Side-chain changes in a minibinder against an anti-anti-sigma factor

The target, an anti-anti-sigma factor from Oxalobacteraceae (possibly one domain of it): MAESNPMLSIDALTFLTAHQALEQGAAAIRAGETVFDLGGVKAADSSGVALLLAWQRRARDAGHRLTFVNVPDNVQKLAALYGVDTLLPQA

The starting design, a minibinder of 68 residues in three helices: SIEKILDALGLLAEKLFAKIEDPGKTVEDISKEMKDDIEDAIEKYGVEDEKEREEIKRAIENFIKALQ

In silico complex, binder last:
Amino acid sequence: MAESNPMLSIDALTFLTAHQALEQGAAAIRAGETVFDLGGVKAADSSGVALLLAWQRRARDAGHRLTFVNVPDNVQKLAALYGVDTLLPQA
Amino acid sequence: SIEKILDALGLLAEKLFAKIEDPGKTVEDISKEMKDDIEDAIEKYGVEDEKEREEIKRAIENFIKALQ
Repeated sequence: MAESNPMLSIDALTFLTAHQALEQGAAAIRAGETVFDLGGVKAADSSGVALLLAWQRRARDAGHRLTFVNVPDNVQKLAALYGVDTLLPQA
Repeated sequence: SIEKILDALGLLAEKLFAKIEDPGKTVEDISKEMKDDIEDAIEKYGVEDEKEREEIKRAIENFIKALQ
């Protein structure tokens, strides 16, 4: 069982770090990753919702279905509050 | 056309992150530019069907609220 998921190294889903996180996810998608484990995230703001959407677009462009696990609770609640959670596939 | 909605929102998210990274842009600059980007996304993804166009517009409104 592989323990490493490349997205586990992301510790923040915040506006300050969002562009770096986006590009790291884009690289993982190009490498064939189809499941993003966000269990390493320690801090998140509303940019986390935008990051999930941007990663999904990158995956769709690559012809892959991307799923998320361990999405931070506040990000899930924000997505649900604004009605976008139904647009995000999760494992 | 859920894929079109996801693509529109993902595009707008990427545009926003690029603008936030620019130290020369104010909140007002970003707001003005995002209004143009929203219209471009609606045109790109809200093709001929008015119902689909309205669905995309509604999804964008929810996305903007989620970022505040």

The site on the target is mostly helical. F15, A18, L22, V49, A50, L51 and L53 form a nonpolar surface that continues through Y82, V84 and L87, while R57, R58, R60 and the loop residue R65 supply positive charge. The binder faces this site mainly with helices 1 and 3.

All structures and outcomes here are computed predictions, and none has been tested by experiment. Each mutant is made from and compared with the reference, the best design up to that point, which at first is the starting design.

1. L6R and F17D change two residues of binder helix 1. L6 touches target L87, and F17 lies among target A18, H19, S47, A50 and L51. The modelled interaction gets far weaker, and the reference stays. The mutant cannot be placed reliably on the target, so its contacts are unknown. Putting charges against nonpolar surface is the likely cost, but the two changes cannot be judged separately.

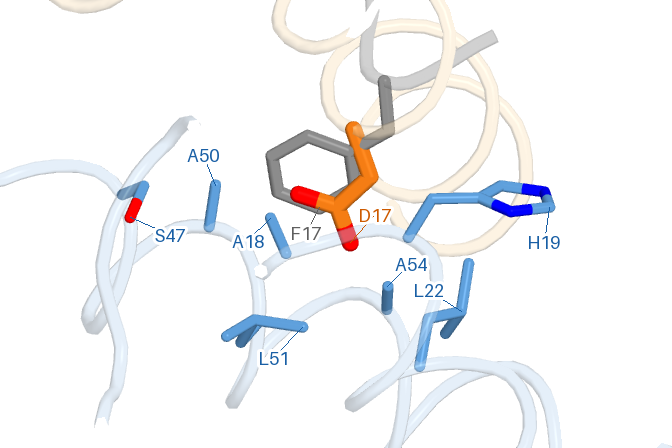
F17D, with the mutant laid onto the earlier design's pose, showing the old side chain in gray, the new one in orange, and target residues including A18, H19, A50 and L51 in blue. Here and below, any dashes link polar atoms that lie close in one sampled model; a bond that most other predictions lack is treated as absent in the text.

2. L67K replaces a leucine near the end of binder helix 3 that contacts target F15 and S46. The predicted effect is neutral, and the change is not kept. K67 still meets F15 but not S46, and binder F63 picks up target V49. The methylene groups of lysine can probably stand in for leucine while its charged tip stays in water.

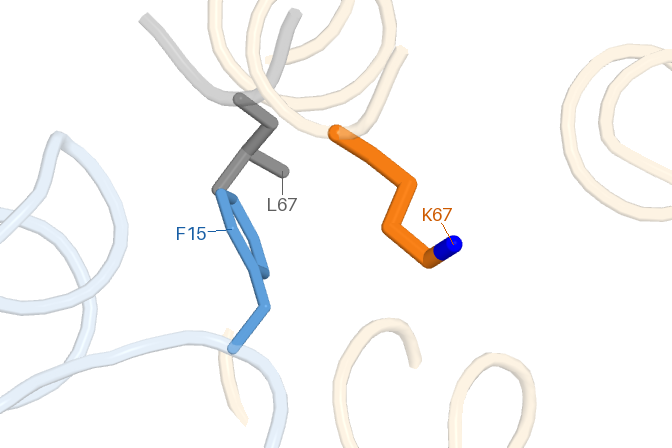
L67K beside target F15, with the old binder laid onto the new pose.

3. E55K reverses the charge of a binder helix 3 residue that has no steady contact with the target. The change is expected to help greatly, and this mutant becomes the reference. K55 donates a hydrogen bond to the backbone of target G83, in a loop. Other contacts shift too: binder F17 and A66 exchange target S47 and Y82, respectively, for target F15, binder F63 gains target V49, and binder K44 no longer lies near the like charge of target R57. Lysine can bond to a backbone carbonyl as glutamate cannot, and this anchor may settle the whole binder into a better position.

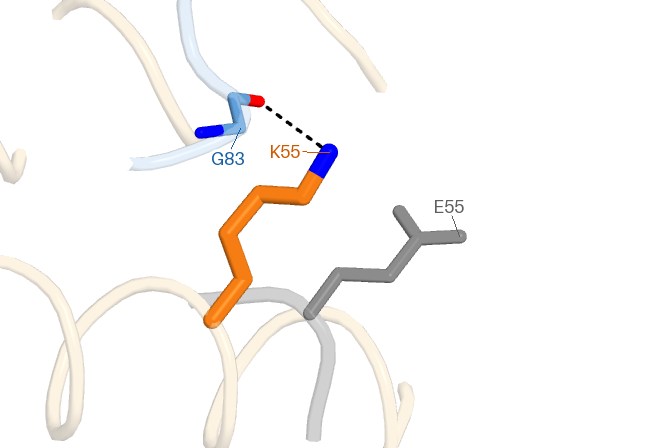
E55K and target G83, with the old binder laid onto the new pose.

4. I2K and E3D alter the start of binder helix 1, where I2 rests against target L87 and E3 against target R60. The predicted effect is positive, and both changes enter the reference. K2 keeps the contact with L87, while D3 stays against R60 and now forms a salt bridge with it. The shorter acid may place its carboxylate better, although neither change is tested alone.

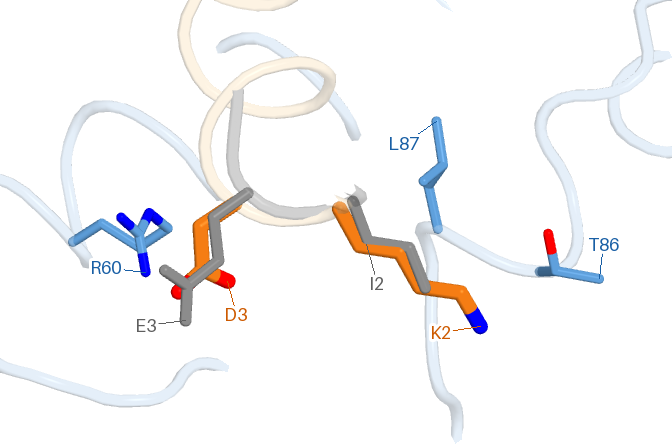
I2K and E3D with target R60, T86 and L87.

5. I20T changes a binder helix 1 isoleucine that touches target F15. The modelled interaction gets much weaker, so I20 stays. T20 still reaches F15, but binder F17 loses its contact with that ring, and a new hydrogen bond from binder E21 to target H19 does not compensate. Threonine, being smaller and more polar, probably covers the aromatic surface less well.

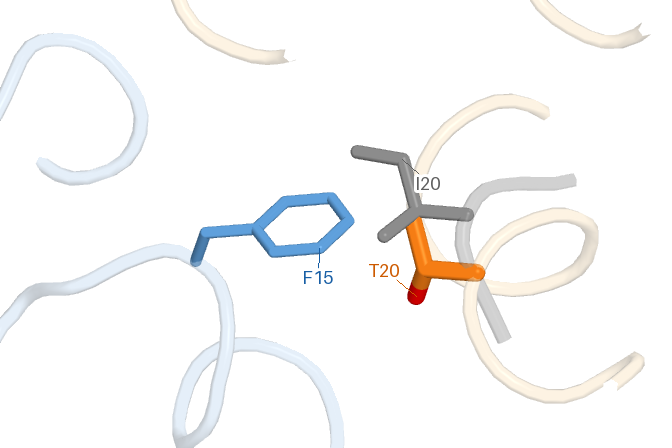
I20T next to target F15.

6. F63Y and L67A both fall in binder helix 3. F63 contacts target S46, V49, A50, L53 and Y82, and L67 contacts target F15. The pair is expected to hurt severely and is dropped. Y63 retains only A50 and Y82, while A67 still touches F15. The added hydroxyl may fit poorly on a largely nonpolar surface, and alanine offers less to bury. Either or both could be responsible.

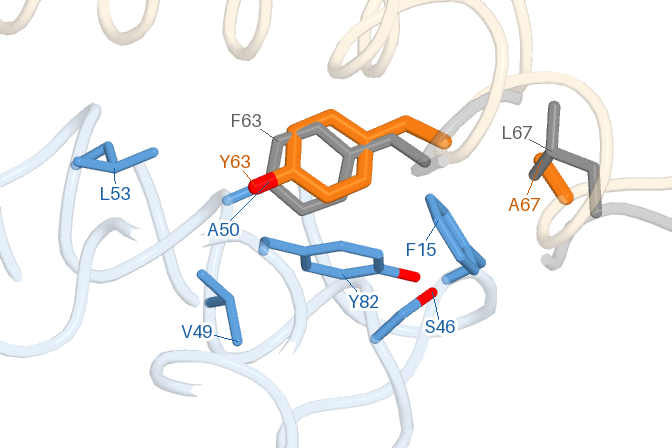
F63Y and L67A with target F15, S46, V49, A50, L53 and Y82.

7. L67F puts an aromatic ring in place of the binder leucine that meets target F15. The predicted effect is negative, and the reference keeps L67. F67 touches the same target residue, so the contacts do not explain the loss. Since lysine is tolerated here, a broad, rigid ring may simply be harder to accommodate than an aliphatic chain.

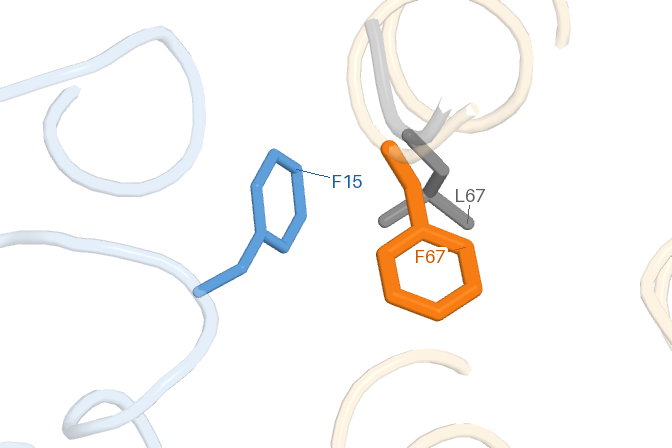
L67F next to target F15.

8. A59V enlarges a binder helix 3 residue that only grazes target Y82 and V84. The modelled interaction gets stronger, and V59 joins the reference. Valine itself still makes only marginal contact. The gains appear on helix 1, where binder D3 forms a salt bridge with target R65 and binder L6 meets target L53 and L87. The benefit may therefore be indirect, through a small adjustment in how the helices sit.

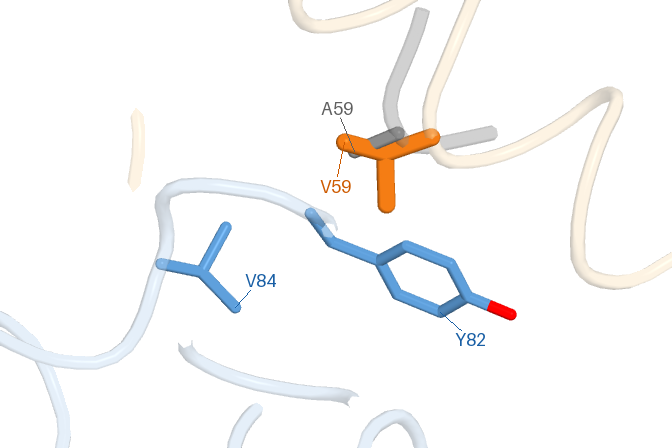
A59V with target Y82 and V84.

9. A13L lengthens the binder helix 1 side chain that faces target A50. The predicted effect is strongly negative, and A13 is retained. L13 reaches target L53 as well as A50, but binder D3 loses target R65 and its packing against R60, and binder L6 loses target L87. Facing alanines let helices approach closely, and leucine probably wedges them out of position. An added local contact need not mean a better interface.

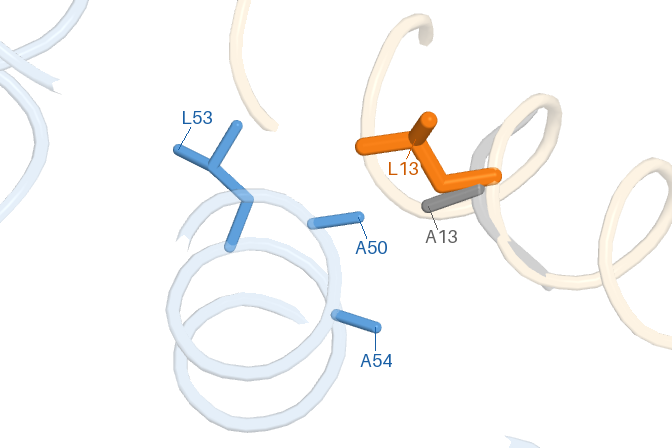
A13L with target A50, L53 and A54.

10. A13I and F17M change neighbouring turns of binder helix 1. A13 touches target A50, and F17 touches target F15, A18, A50 and L51. Together they are expected to hurt, and neither is carried forward. I13 adds target L53, M17 trades F15 for target L22, and binder D3 and L6 lose the same contacts as in mutant 9. The recurring pattern suggests crowding at position 13, though losing the ring at 17 may also contribute.

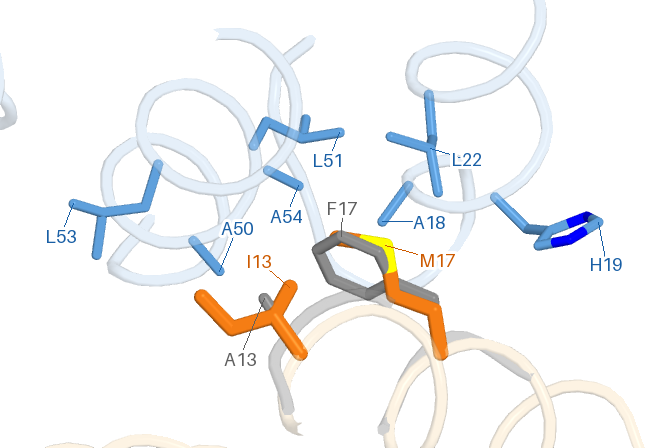
A13I and F17M among target residues including A18, L22, A50, L51 and L53.

11. F17E places an acid where the binder's phenylalanine meets target F15, A18, A50 and L51. The modelled interaction gets far weaker, leaving the reference as it is. Of those partners, E17 keeps only A18. A carboxylate is costly to remove from water, and this nonpolar patch probably offers little in return. The result suggests that F17D could account for much of the loss in mutant 1.

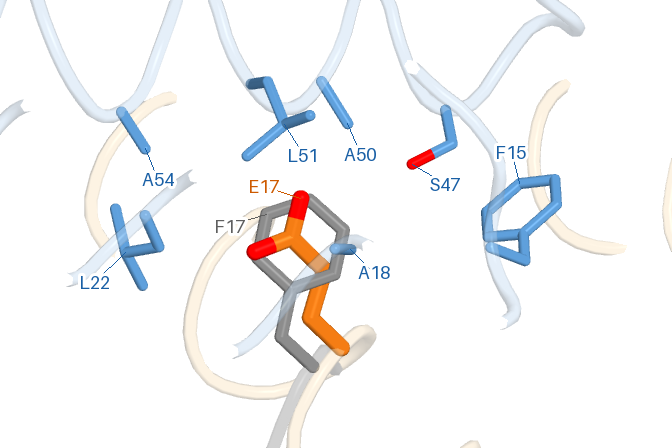
F17E among target residues including F15, A18, A50 and L51.

12. L6Q and D7E change adjacent residues of binder helix 1. L6 lies against target L53, Q56 and L87. D7 has a backbone hydrogen bond with target R57 and a salt bridge with target R60, and sits near the like charge of target D61. The predicted effect is negative, and the pair is set aside. Q6 still touches L87 and hydrogen bonds to its backbone and to R60, but leaves L53 and Q56. E7 pairs with both arginines while remaining near D61. The new polar contacts apparently do not repay the lost leucine packing, though the share of each change is unknown.

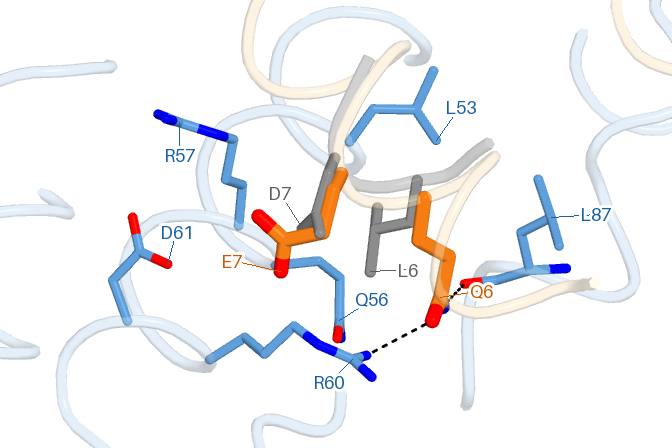
L6Q and D7E with target L53, Q56, R57, R60, D61 and L87.

13. L9W replaces a binder helix 1 leucine in contact with target L53. This change is expected to hurt, so L9 remains. W9 spans target L53 and V84, but binder L6 loses L53, and binder D3 loses target R65 and its packing against R60. As at position 13, extra bulk seems to gain a local contact by disturbing the start of the helix.

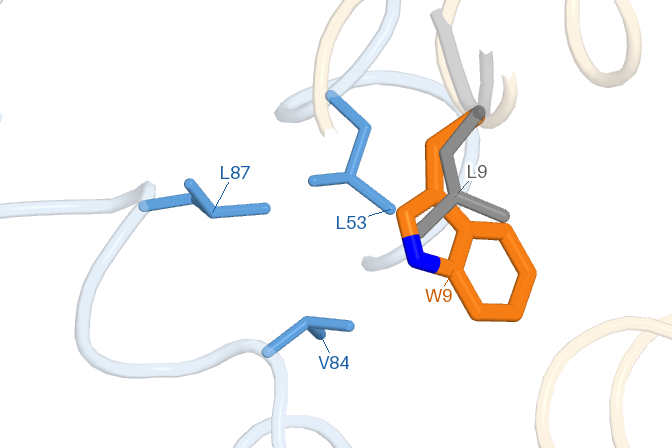
L9W with target L53, V84 and L87.

14. L6E and D7E put glutamates at the binder positions where L6 touches target L53, Q56 and L87 and D7 engages target R57 and R60. The modelled interaction gets weaker, and the reference is unchanged. E6 forms a salt bridge with R60 but gives up the leucine's packing, and E7 behaves as in mutant 12. Both mutants point to a preference for a nonpolar residue at position 6, but because they share D7E, that change cannot be excluded as the cause.

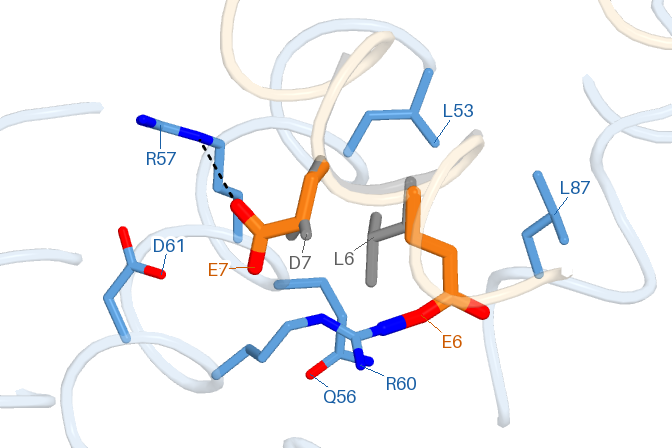
L6E and D7E with target L53, Q56, R57, R60, D61 and L87.

15. E14H changes a binder helix 1 glutamate that touches target L22 and forms salt bridges with target R57 and R58. The predicted effect is large and negative, and E14 stays. H14 preserves the contact with L22 but neither salt bridge, and binder D3 also loses its pairing with target R65. Histidine is mostly uncharged at neutral pH, so the likely cause is the loss of an acid between the two arginines.

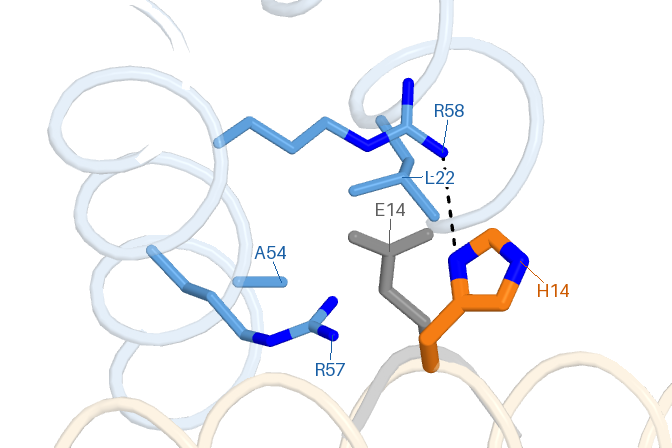
E14H with target L22, A54, R57 and R58.

16. Y45E and F63L replace two aromatic residues of the binder. Y45, on helix 2, hydrogen bonds to target R57, and F63 contacts target V49, A50, L53 and Y82. The modelled interaction stays about the same, and the pair is not adopted. E45 makes no lasting contact, while L63 keeps A50 and Y82 and adds target S46. Unless the changes offset each other, the tyrosine's hydrogen bond appears dispensable and leucine an adequate nonpolar substitute at 63.

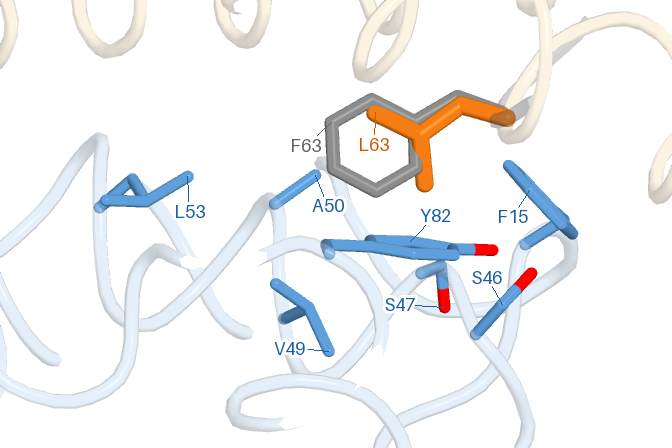
F63L among target residues including S46, V49, A50, L53 and Y82.

17. L11R changes a binder helix 1 leucine that lies along target R57. It is expected neither to help nor to hurt, and the reference keeps L11. R11 brings a positive charge close to R57, and binder D3 loses target R65, while binder L6 gains contact with R57. The flexible arginine may be able to turn its charge toward water, which would soften the repulsion.

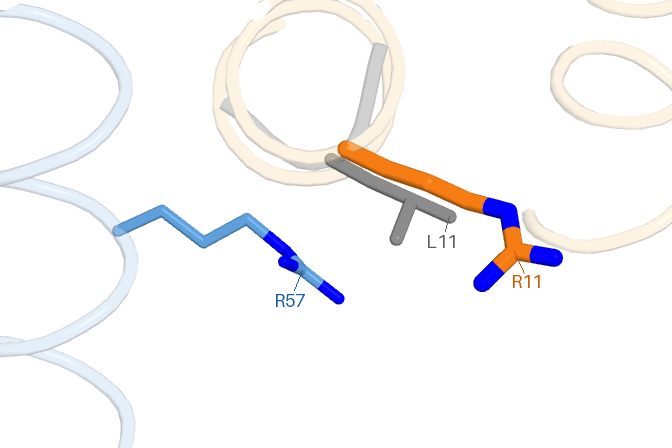
L11R beside target R57.

The best design overall is mutant 8, which carries I2K, E3D, E55K and A59V. Its interface is predicted with confidence, and its modelled interaction is far stronger than that of the starting design.

Its sequence: SKDKILDALGLLAEKLFAKIEDPGKTVEDISKEMKDDIEDAIEKYGVEDEKEREKIKRVIENFIKALQ

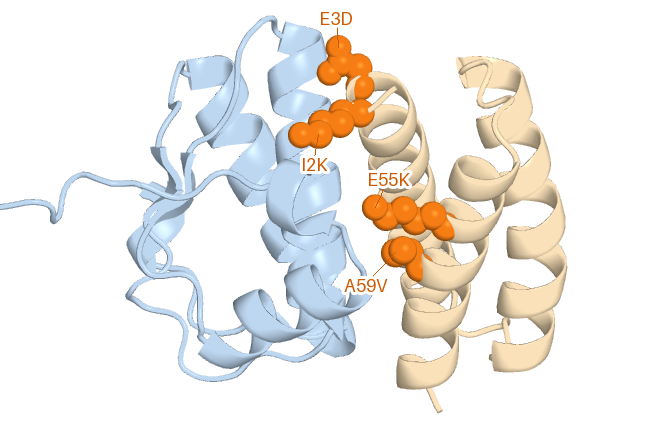
The whole final complex, with the target in pale blue, the binder in pale orange, and the side chains that differ from the start as orange spheres.

The predictions favor a binder that covers the target's nonpolar surface closely without crowding it. On binder helix 1, this means a large hydrophobic residue such as F17 over target F15, A18, A50 and L51, with I20 also against target F15, a small A13 opposite target A50, and leucines at 6 and 9 beside target L53. On helix 3, position 63 suits phenylalanine and probably leucine, valine is preferred to alanine at 59, and 67 accepts leucine or lysine.

Around this core, the predictions favor polar anchors: binder E14 paired with target R57 and R58, binder D3 and D7 paired with target R60 (D3 also with R65), and binder K55 reaching the backbone of target G83. Binder positions 11 and 45 appear more permissive. The changes to avoid are an acid at 17, a smaller polar residue at 20, loss of the acid at 14, and added bulk at 9, 13 or 67. Polar residues at 6 combined with D7E, and F63Y combined with L67A, are also predicted to weaken binding.